The site on bacterial L-2-amino-thiazoline-4-carboxylic acid hydrolase poses a mixed chemical problem. Flexible, positively charged arginines and lysines lie alongside aromatic rings and exposed backbone, and a binder has to compensate for the water it displaces from the polar groups.

Target sequence: MEYLEGGRFGRITKHLRKQGYENEMEDILHDSKNFPKLKKPEQTKYVETVMGRMEKSIGKDNAERVLFECGVQCCGKSWSSFVKRIWNQSKSMNDFFIKLNEEEERYNTQFTYDPDRNSIAIERSKCVCGLINKGKPFKTHKSYCKCSIGHMSVFFNTVFNVKEVHIKQSIYSGSDTCKWHIQLK

The starting minibinder, 63 residues long: SEEELKERARKIVAALMKLNEDATDFDIMSNAEDYLDDMDDDYQIGAVVKNSKEEYKRVVAAQ

Here is the predicted structure of the unmutated complex.
């Protein structure tokens, strides 16, 4: 059976296989080769459909583990290199977040560092994920944005020691903004 | 070399166009990962990312 292997969608295919769900992939991804031919709103809806198939086929917790690794890959060397550069230019923790906010304003993102708790609050007012941001927010199976936990984990572990990442809400799960909380060690 | 870094950027953008994926600058950074596996130099990584953003704008504008 041939599945879509490339692009942002292909990360789902890759990590389903890597985590040992080859037997479930036909039920989840049998029609995935048609994805590039879909119009953009239909691509968003297709991702929602795939999330539902994953949750049914492998369970919600396992689907979230697959999504976590998709997020790790999404961050990758490009975002890690970026955050290292900002850190290396910074004179202090406060200076780092000032510079980071200057750079990330273009993505409608604000970072707030709490030195008393050693934590970072992140708010983003517009979705940046091109896999889903051209269609309607998900009505069901709202777990997709948990991939961002993997992304944020790699991003901040590049320059800090991350204890925990939480996603509080996301636009494509029906909220006004995306919000994360990063607890540092 | 600089030409190799530009060629990597062209491949990244070509892959995005082939898969009919819209890309923001955010998405371009995330999609470069598959073409950065053998790179450890932060300057070269940054150059590929920058070149990919510029190339994407040129290709999209030509459509």
């Amino acid at each position: 059976m041939e599945y879509l292997e490339g692009g942002r969608f292909g990360r789902i295919t890759k990590h389903l296989r890597k985590q040992g769900y080859e037997n479930e992939m036909e039920d989840i991804l049998h029609d995935s080769k048609n994805f590039p031919k879909l119009k953009k709103p239909e691509q968003t809806k297709y991702v929602e459909t795939v999330m539902g198939r994953m949750e049914k086929s492998i369970g919600k917790d396992n689907a979230e583990r697959v999504l976590f690794e998709c997020g790790v890959q999404c961050c990758g060397k490009s975002w890690s290199s970026f955050v290292k550069r900002i850190w290396n230019q910074s004179k202090s923790m406060n200076d780092f977040f000032i510079k980071l906010n200057e750079e990330e304003e273009r993505y409608n993102t604000q970072f707030t560092y709490d030195p008393d708790r050693n934590s970072i609050a992140i708010e983003r007012s517009k979705c940046v994920c091109g896999l889903i941001n051209k269609g309607k927010p998900f009505k069901t199976h709202k777990s997709y944005c948990k991939c961002s936990i993997g992304h944020m984990s790699v991003f901040f572990n590049t320059v800090f020691n991350v204890k925990e990442v939480h996603i509080k809400q996301s636009i494509y799960s029906g909220s006004d903004t995306c919000k994360w909380h990063i607890q540092l060690k | 070399s600089e030409e190799e870094l530009k060629e990597r950027a062209r491949k990244i953008v070509a892959a995005l166009m082939k898969l009919n994926e819209d890309a923001t600058d955010f998405d371009i950074m995330s999609n470069a990962e598959d073409y950065l596996d053998d790179m450890d130099d932060d300057y070269q990584i940054g150059a590929v990312v920058k070149n990919s953003k510029e190339e994407y704008k040129r290709v999209v504008a030509a459509q």

All structures and binding changes here come from computer prediction, with nothing measured at the bench. Each candidate is built on the baseline, the best design so far, and compared with it.

## Candidate 1: N31I

Q: What does N31I, in the binder's second helix, do?

A: Predicted binding is essentially unchanged, and the baseline stays. N31 only grazes the target's R8 and R11, whereas isoleucine rests against R8. Elsewhere, binder D22 loses its salt bridge to target K40, so a gain and a loss may cancel.

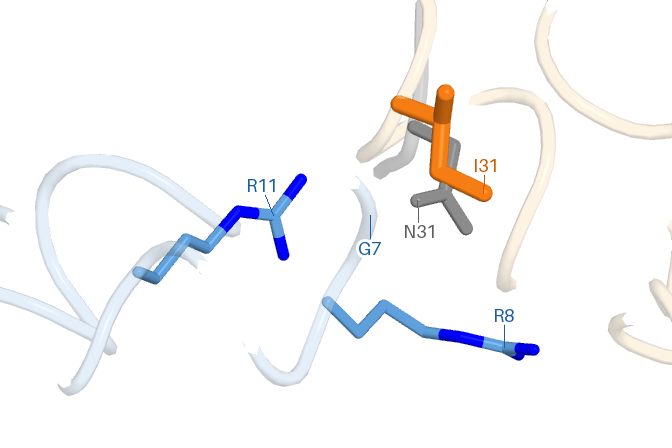
N31I, with the old side chain in gray, the new one in orange, and target G7, R8 and R11 in blue. In every panel, a dashed line is a polar contact in that particular model; the discussion ignores those that don't recur across predictions.

## Candidate 2: D22E

Q: How does D22E, in the loop before the second helix, fare?

A: It ranks far worse and is dropped. D22 lies against target K40 and K134, pairs with the charge of K40, and hydrogen-bonds through its backbone to target R8. The variant cannot be placed reliably. Since glutamate keeps the charge, its extra length is the likely problem.

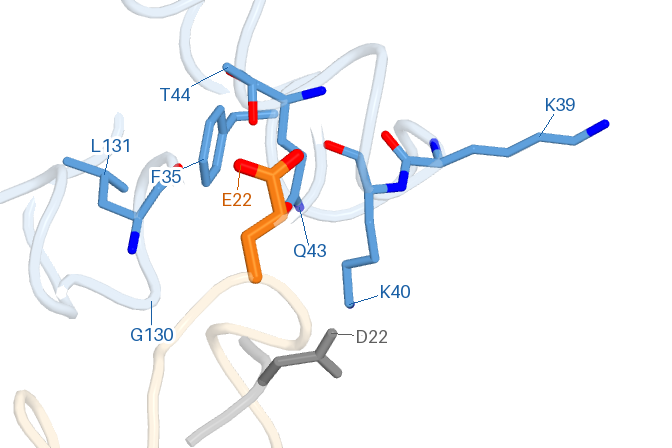
D22E laid onto the baseline pose, with target K39, K40 and G130.

## Candidate 3: M29F

Q: What follows when M29F puts a ring on the second helix?

A: Predicted binding is greatly reduced, so methionine stays. M29 nestles against target S78, W79 and F82, and its backbone hydrogen-bonds to S78. No dependable pose emerges with phenylalanine, perhaps because a rigid ring cannot follow the contours that a flexible chain can.

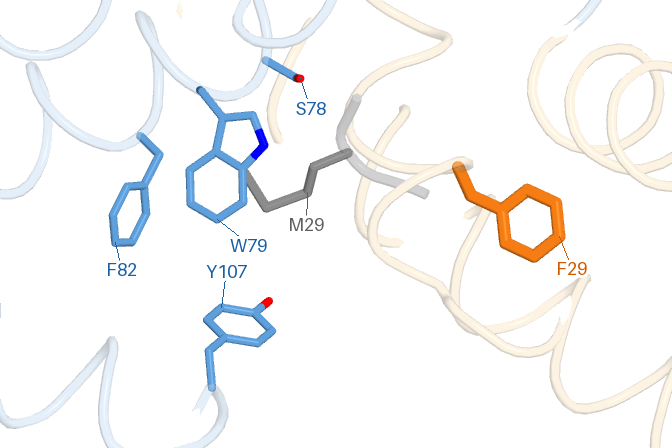
M29F overlaid on the baseline pose, among target S78, W79, F82 and Y107.

## Candidate 4: D22P

Q: Back in the loop, what is the effect of D22P?

A: The predicted effect is strongly negative, and the mutation is discarded. The binder's placement becomes uncertain. Proline has no charge to offer target K40, and its ring may distort the backbone that bonds to target R8.

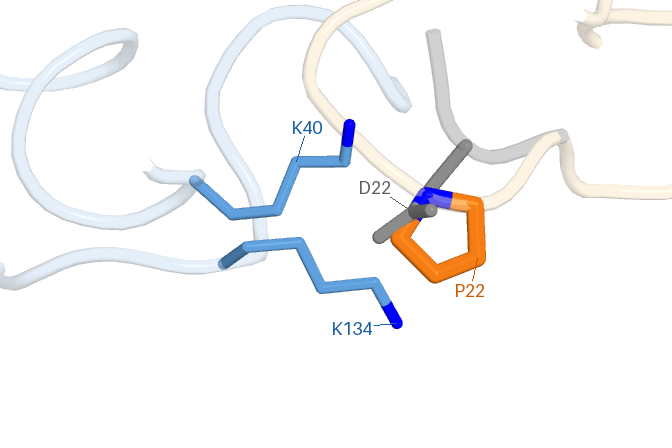
D22P superimposed on the baseline pose, beside target K40 and K134.

## Candidate 5: D22Q and D34P

Q: What about D22Q in that loop, together with D34P in the second helix?

A: The pair comes out far behind in the prediction and is not kept. Glutamine cannot form the salt bridge to target K40, while proline removes the side chain that hydrogen-bonds to target Q73 and may bend the helix. There is no reliable pose, and either mutation could be responsible.

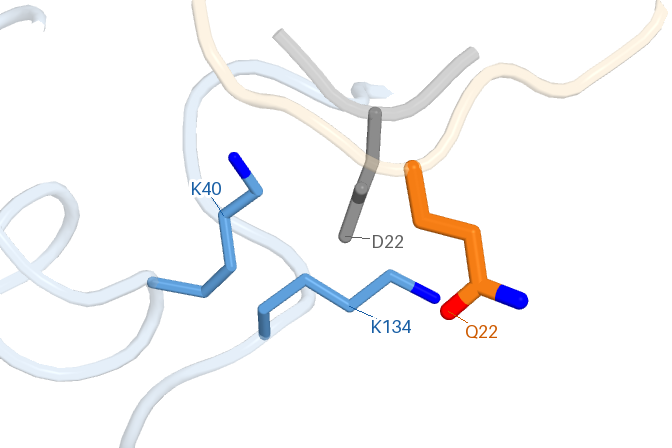
D22Q laid onto the baseline pose, near target K40 and K134.

## Candidate 6: N31E

Q: How does the second helix respond to an added acid, N31E?

A: Predicted binding is reduced, and the baseline holds. Asparagine only brushes target R8 and R11, and glutamate might seem a natural partner for them, yet the variant finds no convincing pose. The contacts do not explain this result.

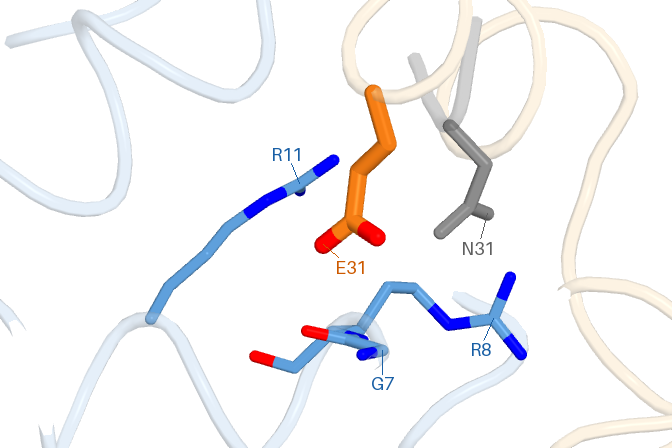
N31E overlaid on the baseline pose, with target G7, R8 and R11.

## Candidate 7: N31L and E33G

Q: What happens when N31L and E33G are combined in the second helix?

A: Predicted binding is greatly improved, and both enter the baseline. Leucine settles against target G7 and R8, where asparagine hardly made contact. E33 lay against target G76 and bonded to the K77 backbone; glycine instead uses its own backbone to bond to target S78.

Nearby, binder S30 trades a hydrogen bond with target W79 for one with R11, and binder L36 stops resting on target K77 and S78. Better nonpolar contact and a closer backbone approach are both plausible causes, but neither mutation is tested alone.

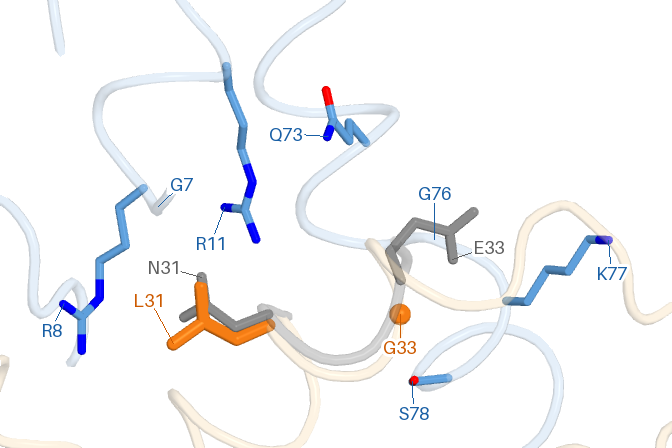
N31L and E33G, with target G7, R8, G76, K77 and S78.

## Candidate 8: D27E

Q: What comes of lengthening a second-helix acid with D27E?

A: It is predicted to be highly deleterious, so aspartate remains. D27 lies along target R8, forms a salt bridge with it, and hydrogen-bonds to the backbone of target G130. The variant has no trustworthy pose, suggesting that these partners call for the shorter reach.

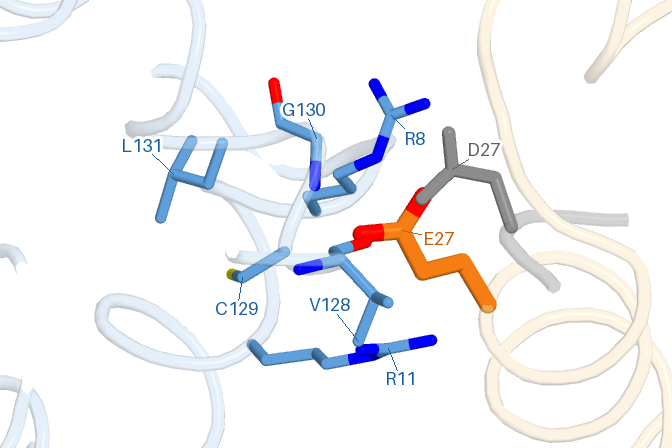
D27E superimposed on the baseline pose, near target R8, R11 and G130.

## Candidate 9: D27W and D34W

Q: How do D27W and D34W, on the same helix, compare with the baseline?

A: They rank far worse and are set aside. Tryptophan cannot reproduce the salt bridge from D27 to target R8, or the one that D34 now makes to target R11 alongside its contact with Q73. The modelled complex is uncertain, and lost charge or added bulk at either position could be the cause.

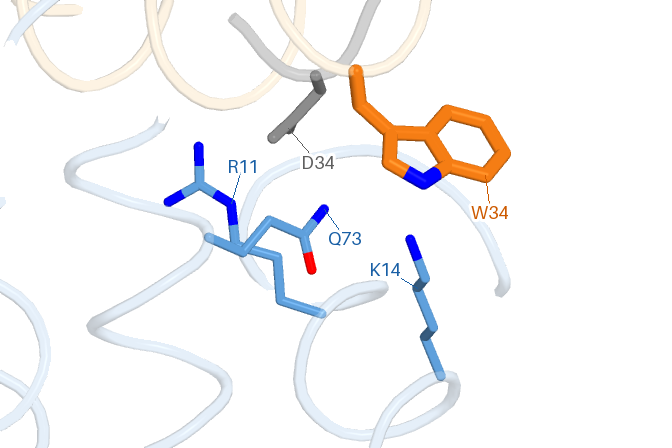
D34W laid onto the baseline pose, with target R11, K14 and Q73.

## Candidate 10: I45N

Q: In the third helix, what does the polar mutation I45N do?

A: Predicted binding is sharply reduced, and isoleucine is retained. I45 leans on target K77, while asparagine hydrogen-bonds to target S81 instead. The backbones of binder L36 and M39 also let go of K77, and binder L19 leaves target G7. Isoleucine may hold the lysine's hydrocarbon stem so that its tip meets the binder's loop.

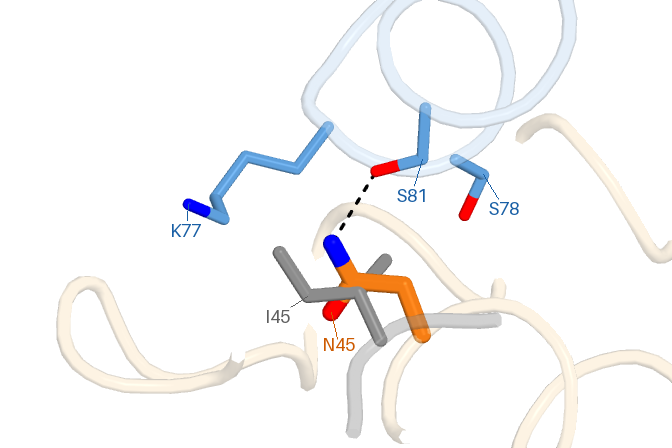
I45N beside target K77, S78 and S81.

## Candidate 11: M39I

Q: What is the result of M39I, in the loop before the third helix?

A: It is predicted to be neutral and is not carried forward. Both residues hydrogen-bond to target K77 through the backbone, which probably explains why this side-chain swap matters little.

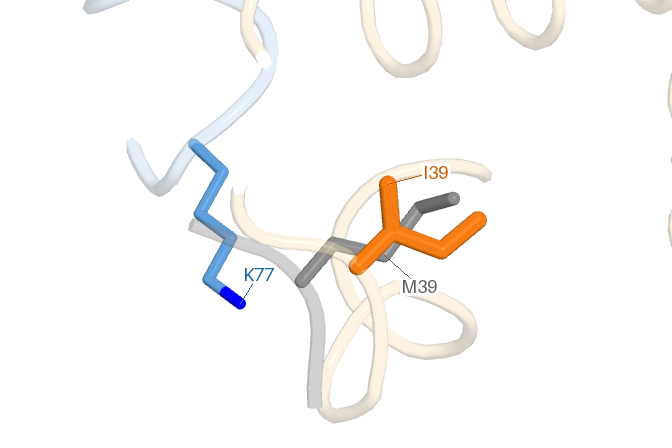
M39I next to target K77.

## Candidate 12: D42P

Q: How does D42P, early in the third helix, rank?

A: It ranks better and joins the baseline. Aspartate hydrogen-bonded to target S81 and formed a salt bridge with K84. Proline sits against S81 and makes a backbone hydrogen bond to target R85, which binder Y43 now touches too.

Binder N20 and L36 lose backbone bonds to target K40 and K77, respectively, and binder D27 no longer lies snugly on target R8. Proline often suits a helix's first turn, so a steadier helix start and the new contacts may outweigh these losses.

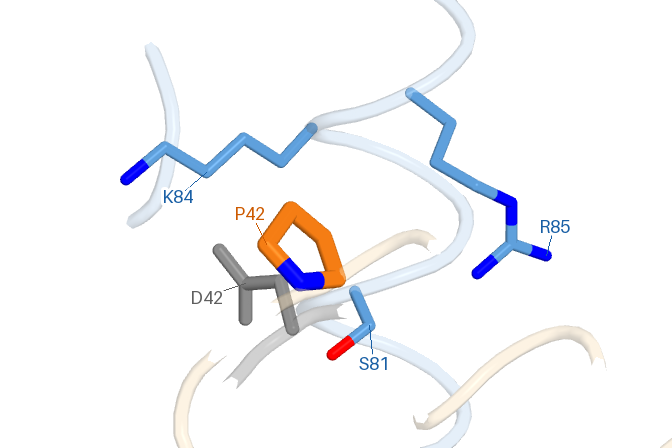
D42P with target S81, K84 and R85.

## Candidate 13: S30D

Q: What does S30D bring to the middle of the second helix?

A: The predicted effect is positive, making this the new baseline. Serine hydrogen-bonded to target R11 and the C74 backbone. Aspartate keeps its own backbone bond to R11 and still touches C74, while adding a salt bridge to target R8 and a hydrogen bond to W79.

Binder D25 also pairs with target R106, binder F26 reaches target R124, and binder D27 closes back onto R8, although binder G33 loses its bond to target S78. A short acid seems well placed to serve both the arginine and the tryptophan.

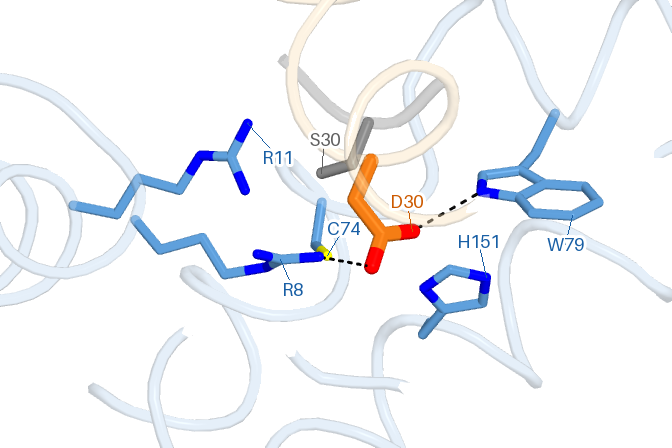
S30D among target R8, R11, C74 and W79.

## Candidate 14: D30L and L36Y

Q: What if D30L is paired with L36Y in the following loop?

A: The candidate falls far behind in the prediction, and neither mutation is kept. Leucine cannot make the polar bonds of D30 to target R8 and W79, and tyrosine adds bulk where L36 meets target S78. No pose is reliable, and the two effects cannot be separated.

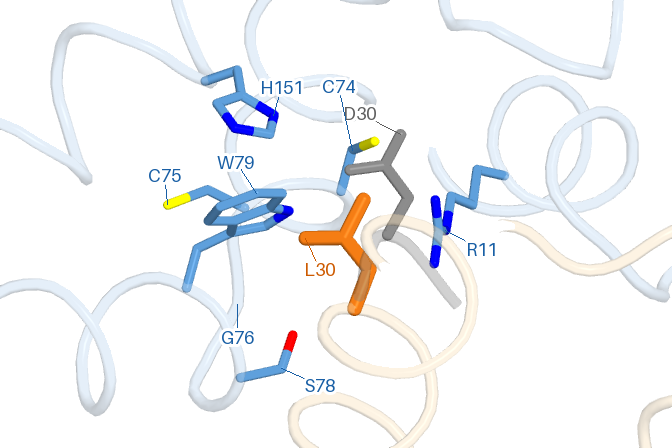
D30L overlaid on the baseline pose, with target R11, C74, S78 and W79.

## Candidate 15: N20D and D37N

Q: What do the loop mutations N20D and D37N do together?

A: Predicted binding is about the same, so the baseline stands. N20 scarcely reaches target K40, whereas D20 bonds to it through the backbone. Position 37 keeps its backbone bond to target K77. Neither bond needs a charged side chain, which may explain the tolerance.

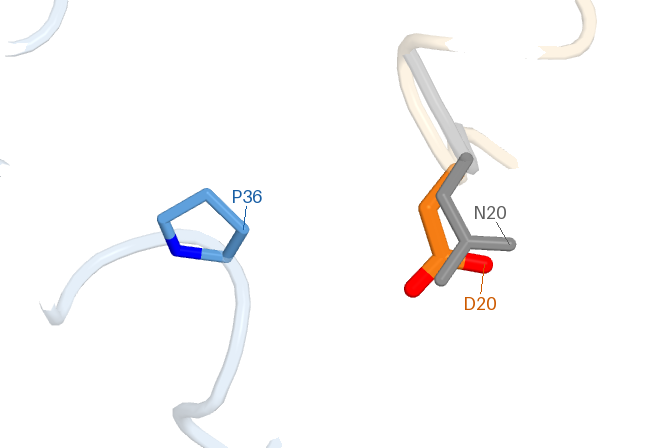
N20D near target P36.

## The overall best design

Candidate 13 carries S30D, N31L, E33G and D42P, and it ranks far better than the start, with a confidently predicted interface.

Its sequence: SEEELKERARKIVAALMKLNEDATDFDIMDLAGDYLDDMDDPYQIGAVVKNSKEEYKRVVAAQ

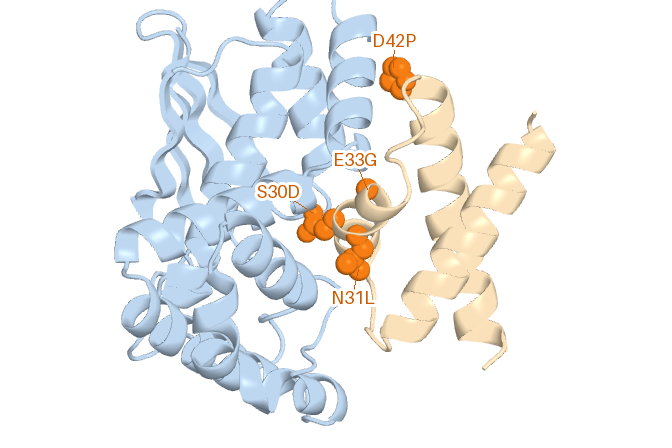
The whole final complex, with the target in pale blue, the binder in pale orange, and side chains that differ from the start as orange spheres.

## What this target wants

The predictions favor a second helix with short acids facing the target's arginines: binder D27 and D30 at R8, D34 at R11, and D25 at R106. Nonpolar residues lie between them, with binder F26 against target W79 and Y107, and flexible M29 against target W79 and F82. Binder L31 and G33 are favored as a pair.

Further along, the predictions favor loop backbone and nonpolar binder I45 around target K77, and binder P42 near target S81 and R85. Aspartate is preferred at binder position 22, although it is not among the final contacts.

The changes to avoid in the binder are longer acids at 22 or 27, proline at 22, phenylalanine at 29, glutamate at 31 and asparagine at 45. Even on this positively charged site, negative charge appears to help predicted binding only where its position and reach fit.